# Side-chain replacements in a minibinder against a bacterial ferredoxin

The surface that the binder covered on bacterial ferredoxin, a small iron–sulfur electron carrier, consisted mostly of loops. It combined acidic side chains and exposed backbone with nonpolar patches of valine, proline and isoleucine.

Target sequence: MTYVVDEKCIKCKLMDCVEVCPVDCFYEGENMLVIHPDECIDCGVCEPECPIEAIHPDTEENMEKWAEINRVYSEKWPNIKEKKEPPADSKDWENVENKFENYFSEKAG

Starting binder, a helical design of 93 residues: GPPSAKELRKYAKARERLERQGLMSAIRMLLEAYRREIRYYERRYREEGDPVALRDVERVKRRMEKYVEIIRRILNEEERREFERILADVMSQ

Predicted complex (target, then binder):
């Protein structure tokens, strides 16, 4: 049991979740944040803090893909413990669909 | 050392969420979920001899220990006494 970040985070990286995670289990890609499933303590404090609702329990329907993405990249990307400024254009991306297929970057942040 | 201002804010947010969910009942619920997950993997190891299941037992135990550590820092002295009774009760089941 863990929480996972889905594609809504891509190109938004609002980072409110980083400020509240008591175990600092967020990892930073170029255009997305992910949660390390082995470090997450399942406390859920990050979920309501995401303004675009990109964070879910791994038990929600259709989260298997995102659980895998979060595991793979939390092991590759650097840990982020403090909120940075969101991308200047983050608001332009909040309602864009299919962001994983079209915009996901494997590069570290 | 003493917690930083950032850590104090994070702890305050964690406490707010627990309070909305009934503080001690929310804590008990998550501890019981940890116990169930640990026992699931212990059973898998015992019945199948799978070394991955043993590693999963240890992984879940480490996560629970981290949770317990944070809870102790969020609670006041009287709440910690109640928490320790709850923890002992849950883990004895």
């Amino acid at each position: 049991m863990t929480y996972v970040v889905d594609e809504k985070c891509i190109k938004c990286k609002l980072m409110d979740c980083v400020e509240v995670c008591p175990v600092d289990c967020f990892y930073e890609g170029e255009n997305m944040l992910v949660i390390h499933p082995d470090e997450c303590i399942d406390c859920g404090v990050c979920e309501p803090e995401c303004p675009i609702e990109a964070i879910h329990p791994d038990t929600e329907e259709n989260m298997e893909k995102w659980a895998e993405i979060n595991r793979v990249y939390s092991e590759k990307w650097p840990n982020i413990k403090e909120k940075k400024e969101p991308p200047a254009d983050s608001k332009d991306w909040e309602n864009v669909e299919n962001k994983f297929e079209n915009y996901f970057s494997e590069k570290a942040g | 050392g003493p917690p930083s201002a950032k850590e104090l804010r994070k702890y305050a947010k964690a406490r707010e969420r627990l309070e909305r969910q009934g503080l001690m009942s929310a804590i008990r619920m998550l501890l019981e979920a940890y116990r169930r997950e640990i026992r699931y993997y212990e059973r898998r190891y015992r019945e199948e001899g799978d070394p991955v299941a043993l590693r999963d037992v240890e992984r879940v135990k480490r996560r629970m220990e981290k949770y317990v550590e944070i809870i102790r820092r969020i609670l006041n002295e009287e709440e910690r006494r109640e928490f320790e009774r709850i923890l002992a009760d849950v883990m004895s089941q």

No binding measurements entered this account; every structure and every outcome was computed.

In the starting model, the binder's first helix lay along target residues E19 to D24 and reached G44, V45 and E82. Its second and third helices covered the target's M1 and the loop from D38 to D42, and the third also met P22 and V23. At each step, a script made one or more replacements in the incumbent, the best design up to that point.

Step 1. K to W at position 13, in the binder's first helix, was a probable impairment to binding. The lysine had rested against target V20, whereas the tryptophan variant could not be placed reliably on the target. The bulky ring may have fitted poorly, and the starting design remained the incumbent.

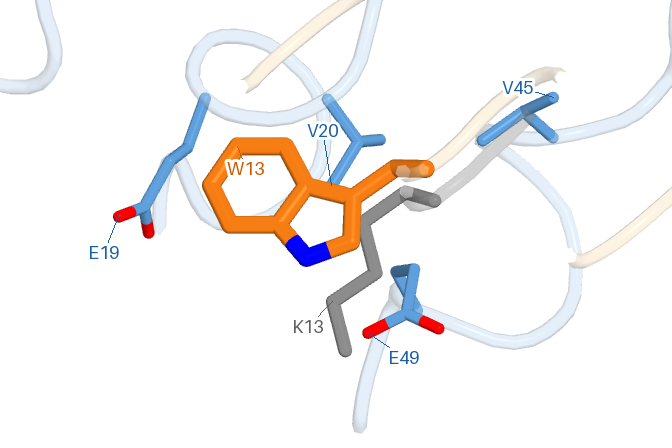
K to W at position 13 near target E19, V20, V45 and E49, with the old side chain in gray, the new one in orange and target residues in blue. Each close-up shows one of several predicted models, with close polar atoms joined by dashes; the discussion ignores those that don't recur across predictions.

Step 2. R to K at position 63, in the third helix, was predicted to produce far tighter binding than the incumbent's. The arginine had hydrogen-bonded to the backbone of target M1 and C40 and leaned on D38. Lysine kept these contacts, added a hydrogen bond to the backbone of target P37 and lay against C40. Its compact ammonium group probably suited this cluster of backbone acceptors better than the broad, flat end of arginine. The variant became the incumbent.

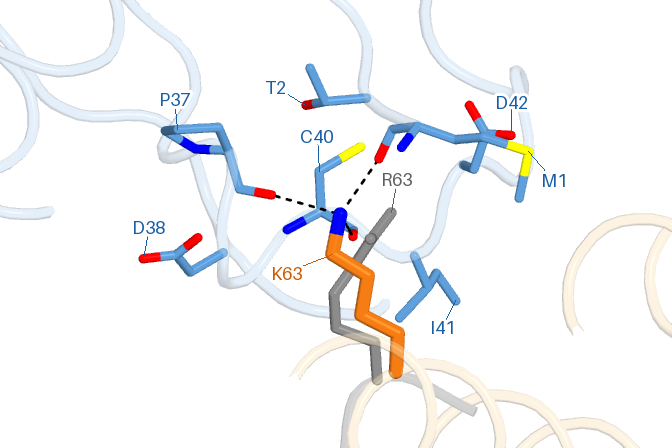
R to K at position 63, with target M1, P37, D38, C40 and D42.

Step 3. The predicted affinity after E to I at position 37, in the second helix, showed a large decline from the incumbent. Glutamate had formed a hydrogen bond with the backbone of target M1, which an isoleucine side chain cannot do. The binder took up a different pose, with the isoleucine against target P22 and V23, suggesting that the polar contact had helped to set its orientation.

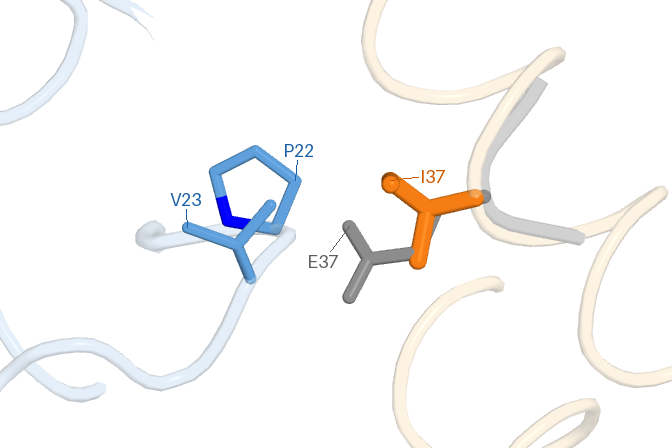
E to I at position 37 beside target P22 and V23, with the old binder laid onto the new pose.

Step 4. The short verdict on K to D at position 10 with A to G at position 14, both in the first helix, was likely much worse binding. Binder K10 had formed a salt bridge with target D24, hydrogen-bonded to the backbone of V18 and K81, and stretched along E19 to P22. Binder A14 had only grazed target V45. No dependable pose emerged for the variant. Aspartate may have been repelled by the acidic surface, and glycine may have loosened the helix, but their effects were not separated.

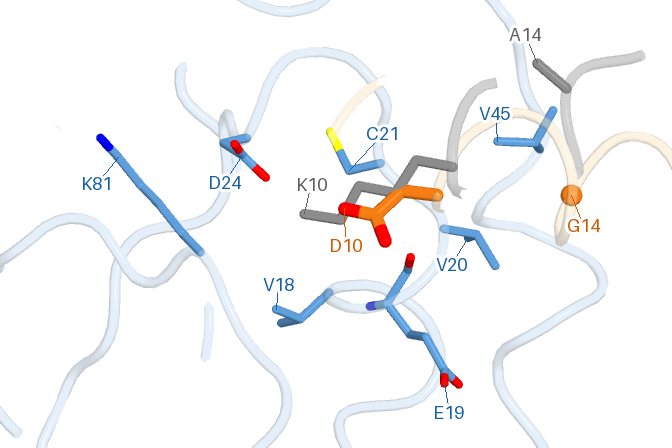
K to D at position 10 and A to G at position 14, with target V18 to C21, D24, V45 and K81.

Step 5. E to K at position 37 was a probable severe impairment. The hydrogen bond to the backbone of target M1 disappeared, and the lysine lay against target V23 in a different binding arrangement. Although the target was acidic, added positive charge here was apparently no substitute for a hydrogen-bond acceptor.

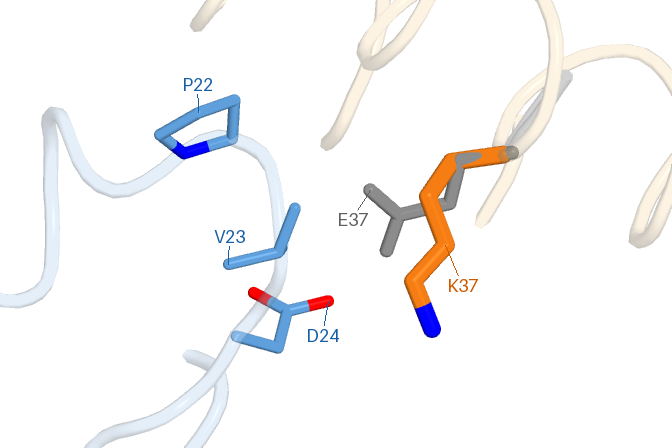
E to K at position 37 near target P22, V23 and D24, with the old binder superimposed on the new pose.

Step 6. K to N at position 10, compared with the incumbent, gave far looser predicted binding. The model settled on no convincing complex. Asparagine, though polar, presumably lacked both the charge to pair with target D24 and the reach to bond with the backbone of V18 and K81.

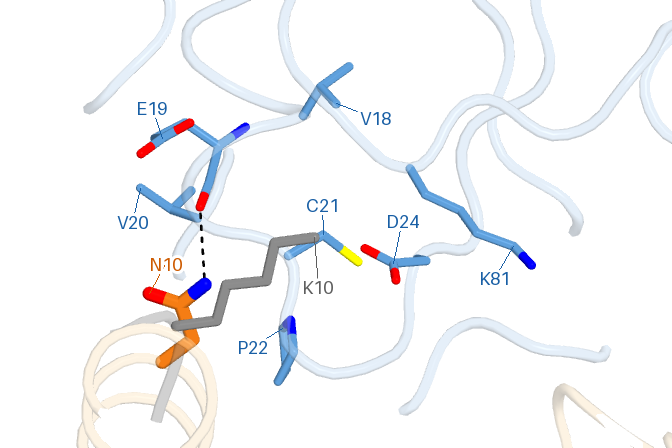
K to N at position 10, with target V18 to P22, D24 and K81.

Step 7. Computed affinity for K to Y at position 10 fell far below the incumbent's. Of the lysine's contacts, tyrosine retained only the one with target P22. The pose shifted, and binder K6, Y11 and K13 lost their packing against target E82, P22 and V20, respectively. The ring seemed to have unseated this stretch of the first helix.

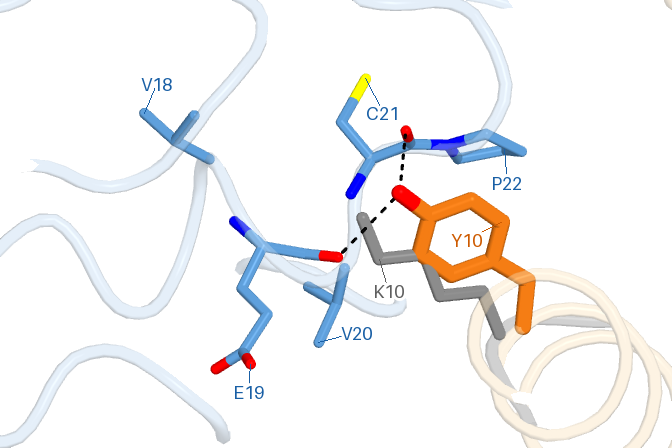
K to Y at position 10 beside target V18 to P22, with the old binder laid onto the new pose.

Step 8. In short, K to V at position 63 likely meant much worse binding. Valine touched target I41 but made none of the lysine's hydrogen bonds to the backbone of M1, P37 and C40. Binder Y67 also lost its contact with target I41. A small nonpolar contact was evidently a poor exchange for that polar network.

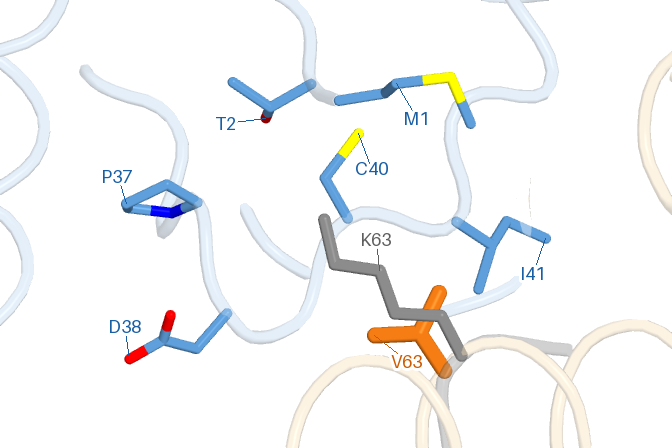
K to V at position 63, with target M1, P37, C40 and I41.

Step 9. K to H at position 13 was probably neutral for binding. Histidine rested on target V20 as lysine had, although binder K10 lost its own contact with that valine. Read alongside step 1, this suggested that the site accepted a small ring more readily than a large one and did not require a full positive charge. The incumbent kept its lysine.

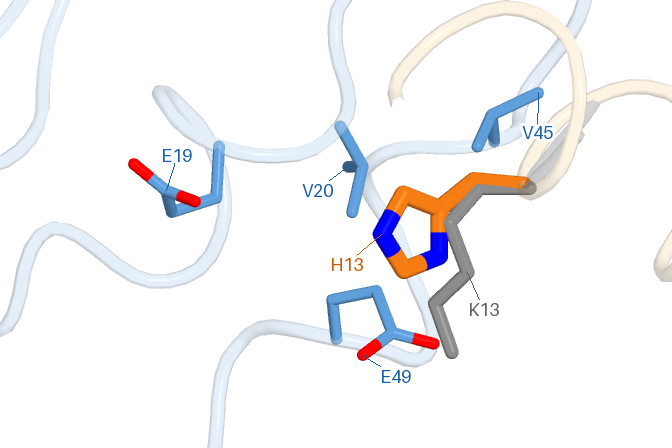
K to H at position 13, with target E19, V20, V45 and E49.

Step 10. R to F at position 17, in the first helix, produced tighter modelled binding than the incumbent's. Arginine had hydrogen-bonded to the backbone of target C43 and G44 while lying across G44 and V45. Phenylalanine gave up the hydrogen bonds, kept the packing and extended it to target P48, while binder A33 parted from target M1. A flat hydrophobic ring plausibly matched this glycine, valine and proline patch better than a charged group that was costly to strip of water. F17 joined K63 in the new incumbent.

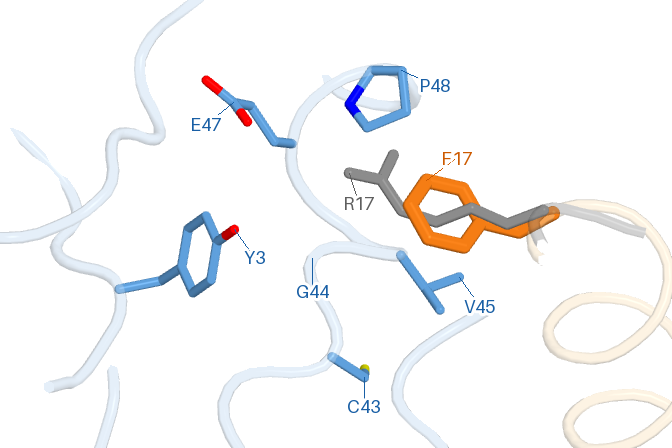
R to F at position 17, with target C43, G44, V45, E47 and P48.

Step 11. Expected affinity with K to I at position 10 declined from that of the incumbent. Isoleucine lay against target V20, C21 and P22, but the lysine's salt bridge and hydrogen bonds were gone. Binder K6 left its salt bridge with target E82 to take over D24 and the backbone of K81, which may have cushioned the loss. Binder Y11 and K66 also lost contact with target P22 and V23, respectively.

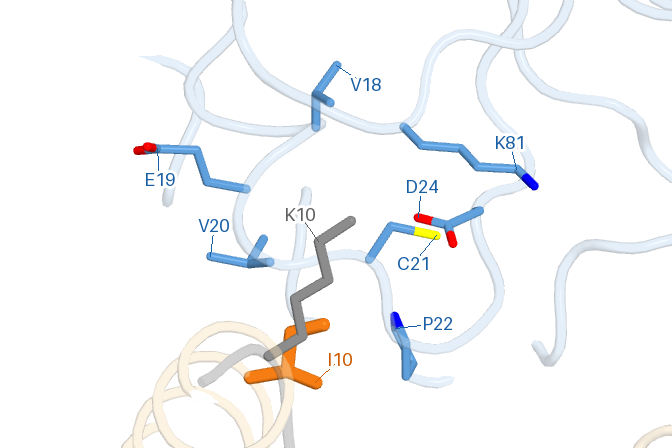
K to I at position 10, with target V18 to P22, D24 and K81.

Step 12. The verdict on Y to S at position 11, in the first helix, was likely worse binding. Tyrosine had leaned on target P22, whereas serine made no lasting contact. The neighbouring binder K10 lost its hydrogen bonds to the backbone of target V18 and K81, so the ring may also have helped to position that lysine.

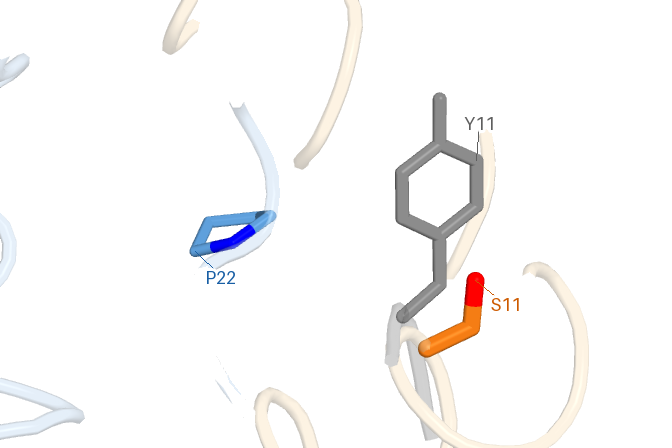
Y to S at position 11, with target P22.

Step 13. E to K at position 37 together with K to L at position 66 was a probable major impairment. Binder E37 had bonded to the backbone of target M1 despite sitting near the like-charged D42, and binder K66, in the third helix, had lain against target V23 and I41. The variant had no well-defined placement. Because the same replacement at position 37 had fared badly alone in step 5, little could be concluded about the leucine.

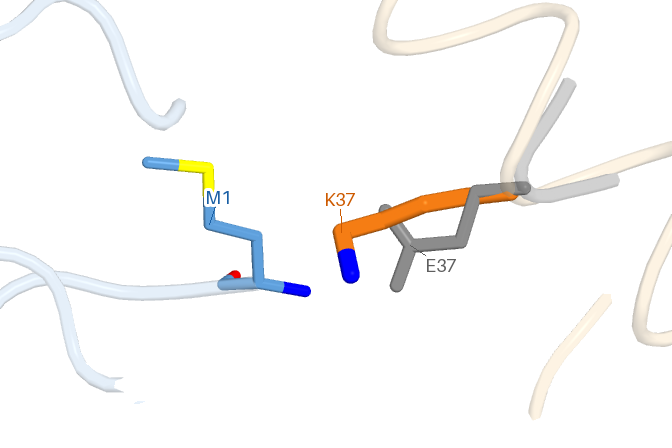
E to K at position 37 near target M1, with the variant laid onto the earlier design's pose.

Step 14. K to Y at position 63 was predicted to loosen binding greatly relative to the incumbent. In that design, the lysine had a salt bridge with target D42 in addition to its backbone hydrogen bonds. With tyrosine, no trustworthy pose was found. A rigid, neutral ring probably could not fit the space or satisfy the same partners.

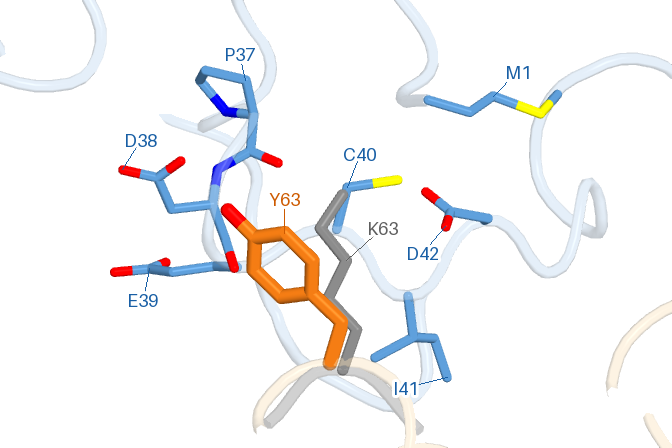
K to Y at position 63 near target M1 and P37 to D42, with the variant superimposed on the earlier design's pose.

Step 15. Predicted affinity after K to R at position 13 and L to V at position 30 dropped below the incumbent's. Arginine stayed on target V20 and gained a salt bridge with E49, but the shorter valine, in the second helix, scarcely reached target D42, where leucine had rested. Binder K63 and I70 also lost their packing against target C40 and P22, respectively. These losses may have outweighed the new ion pair, though neither replacement was tested alone.

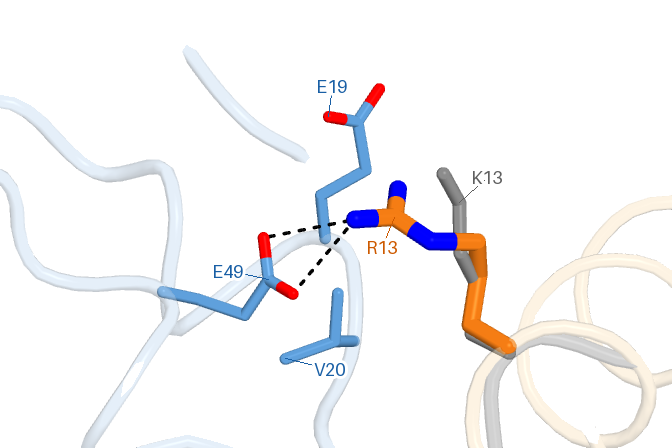
K to R at position 13, with target E19, V20 and E49.

Step 16. In brief, A to L at position 14 with I to L at position 70 likely gave better binding. Where alanine had brushed only target V45, binder L14 lightly touched P22, C43 and V45. In the third helix, binder L70 sat on target P22 as isoleucine had, while binder Y11 lost its contact with that proline. The larger residue at position 14 may have filled spare space between the target's loops, although this step alone could not assign the credit. Both leucines were carried forward.

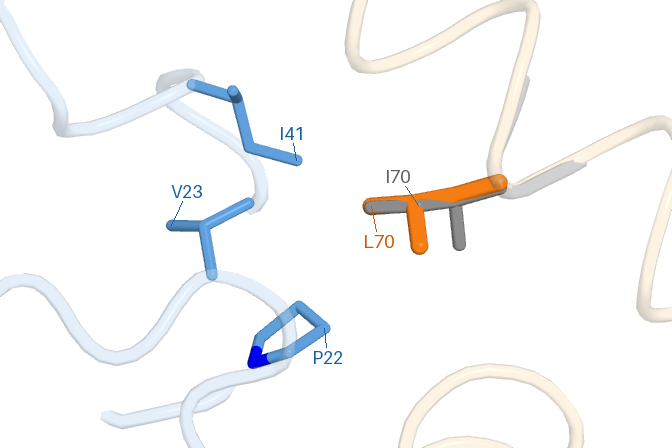
I to L at position 70, with target P22, V23 and I41.

Step 17. L to I at position 70 probably made no difference to binding. The restored isoleucine only skimmed target P22, V23 and I41, while binder Y11 regained target P22 and binder L14 settled against target C43. Since this reversal left L14 in place, it pointed to position 14 as the main source of the previous gain. The incumbent retained L70.

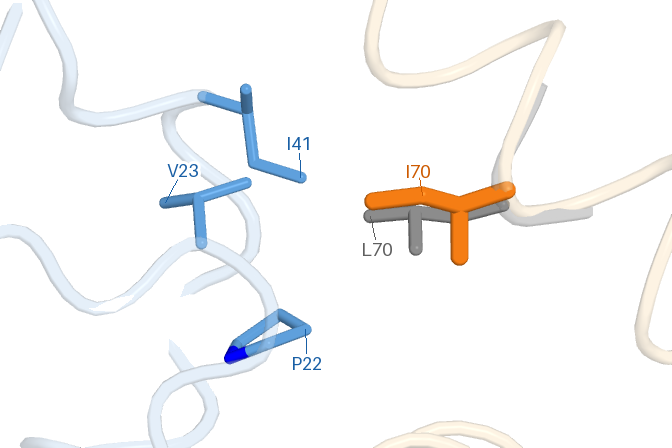
L to I at position 70, with target P22, V23 and I41.

Step 18. A to Y at position 53, in the third helix, produced predicted binding equivalent to the incumbent's. Neither side chain made sustained contact with the target, which probably explained the indifference to size. The replacement was not kept.

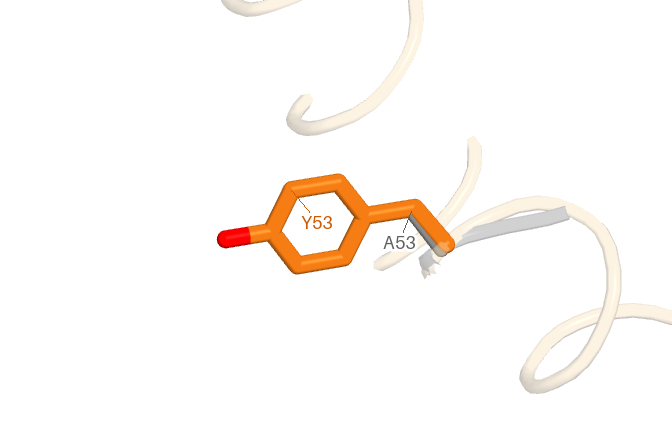
A to Y at position 53, with no target residue close enough to be drawn.

The best design overall came from step 16 and was predicted to bind far better than the start. It carried A to L at position 14, R to F at position 17, R to K at position 63 and I to L at position 70.

Final sequence: GPPSAKELRKYAKLREFLERQGLMSAIRMLLEAYRREIRYYERRYREEGDPVALRDVERVKRKMEKYVELIRRILNEEERREFERILADVMSQ

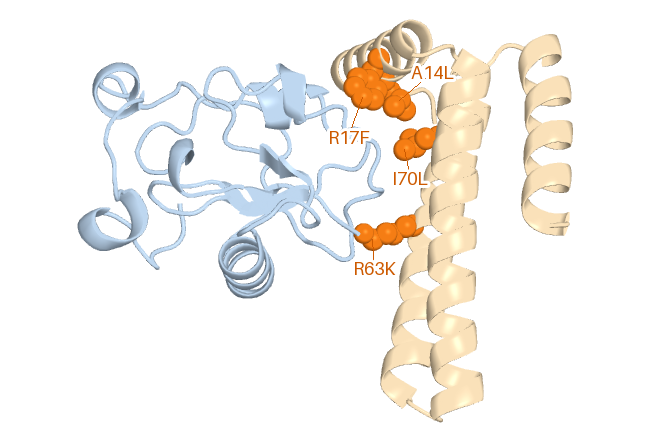
The whole final complex, with the target in pale blue, the binder in pale orange and the side chains that differ from the start as orange spheres.

Against this target, the predictions favored a binder anchored by well-placed polar side chains. Lysine at position 63 engaged the backbone of target M1, P37 and C40 and the charge of D42. Lysine at position 10 paired with target D24 and reached the backbone of K81, and glutamate at position 37 held the backbone of target M1. Around these anchors, the models preferred nonpolar cover: phenylalanine at position 17 over target G44, V45 and P48, leucine at position 14, and either leucine or isoleucine at position 70 beside target P22. Tyrosine was preferred to serine at position 11, and position 13 accepted lysine or histidine.

The changes to avoid, by the same predictions, were neutral or acidic residues at position 10, arginine or uncharged residues at position 63, isoleucine or lysine at position 37, and tryptophan at position 13. Added hydrophobic surface appeared to help where it met a nonpolar patch and left the polar anchors in place.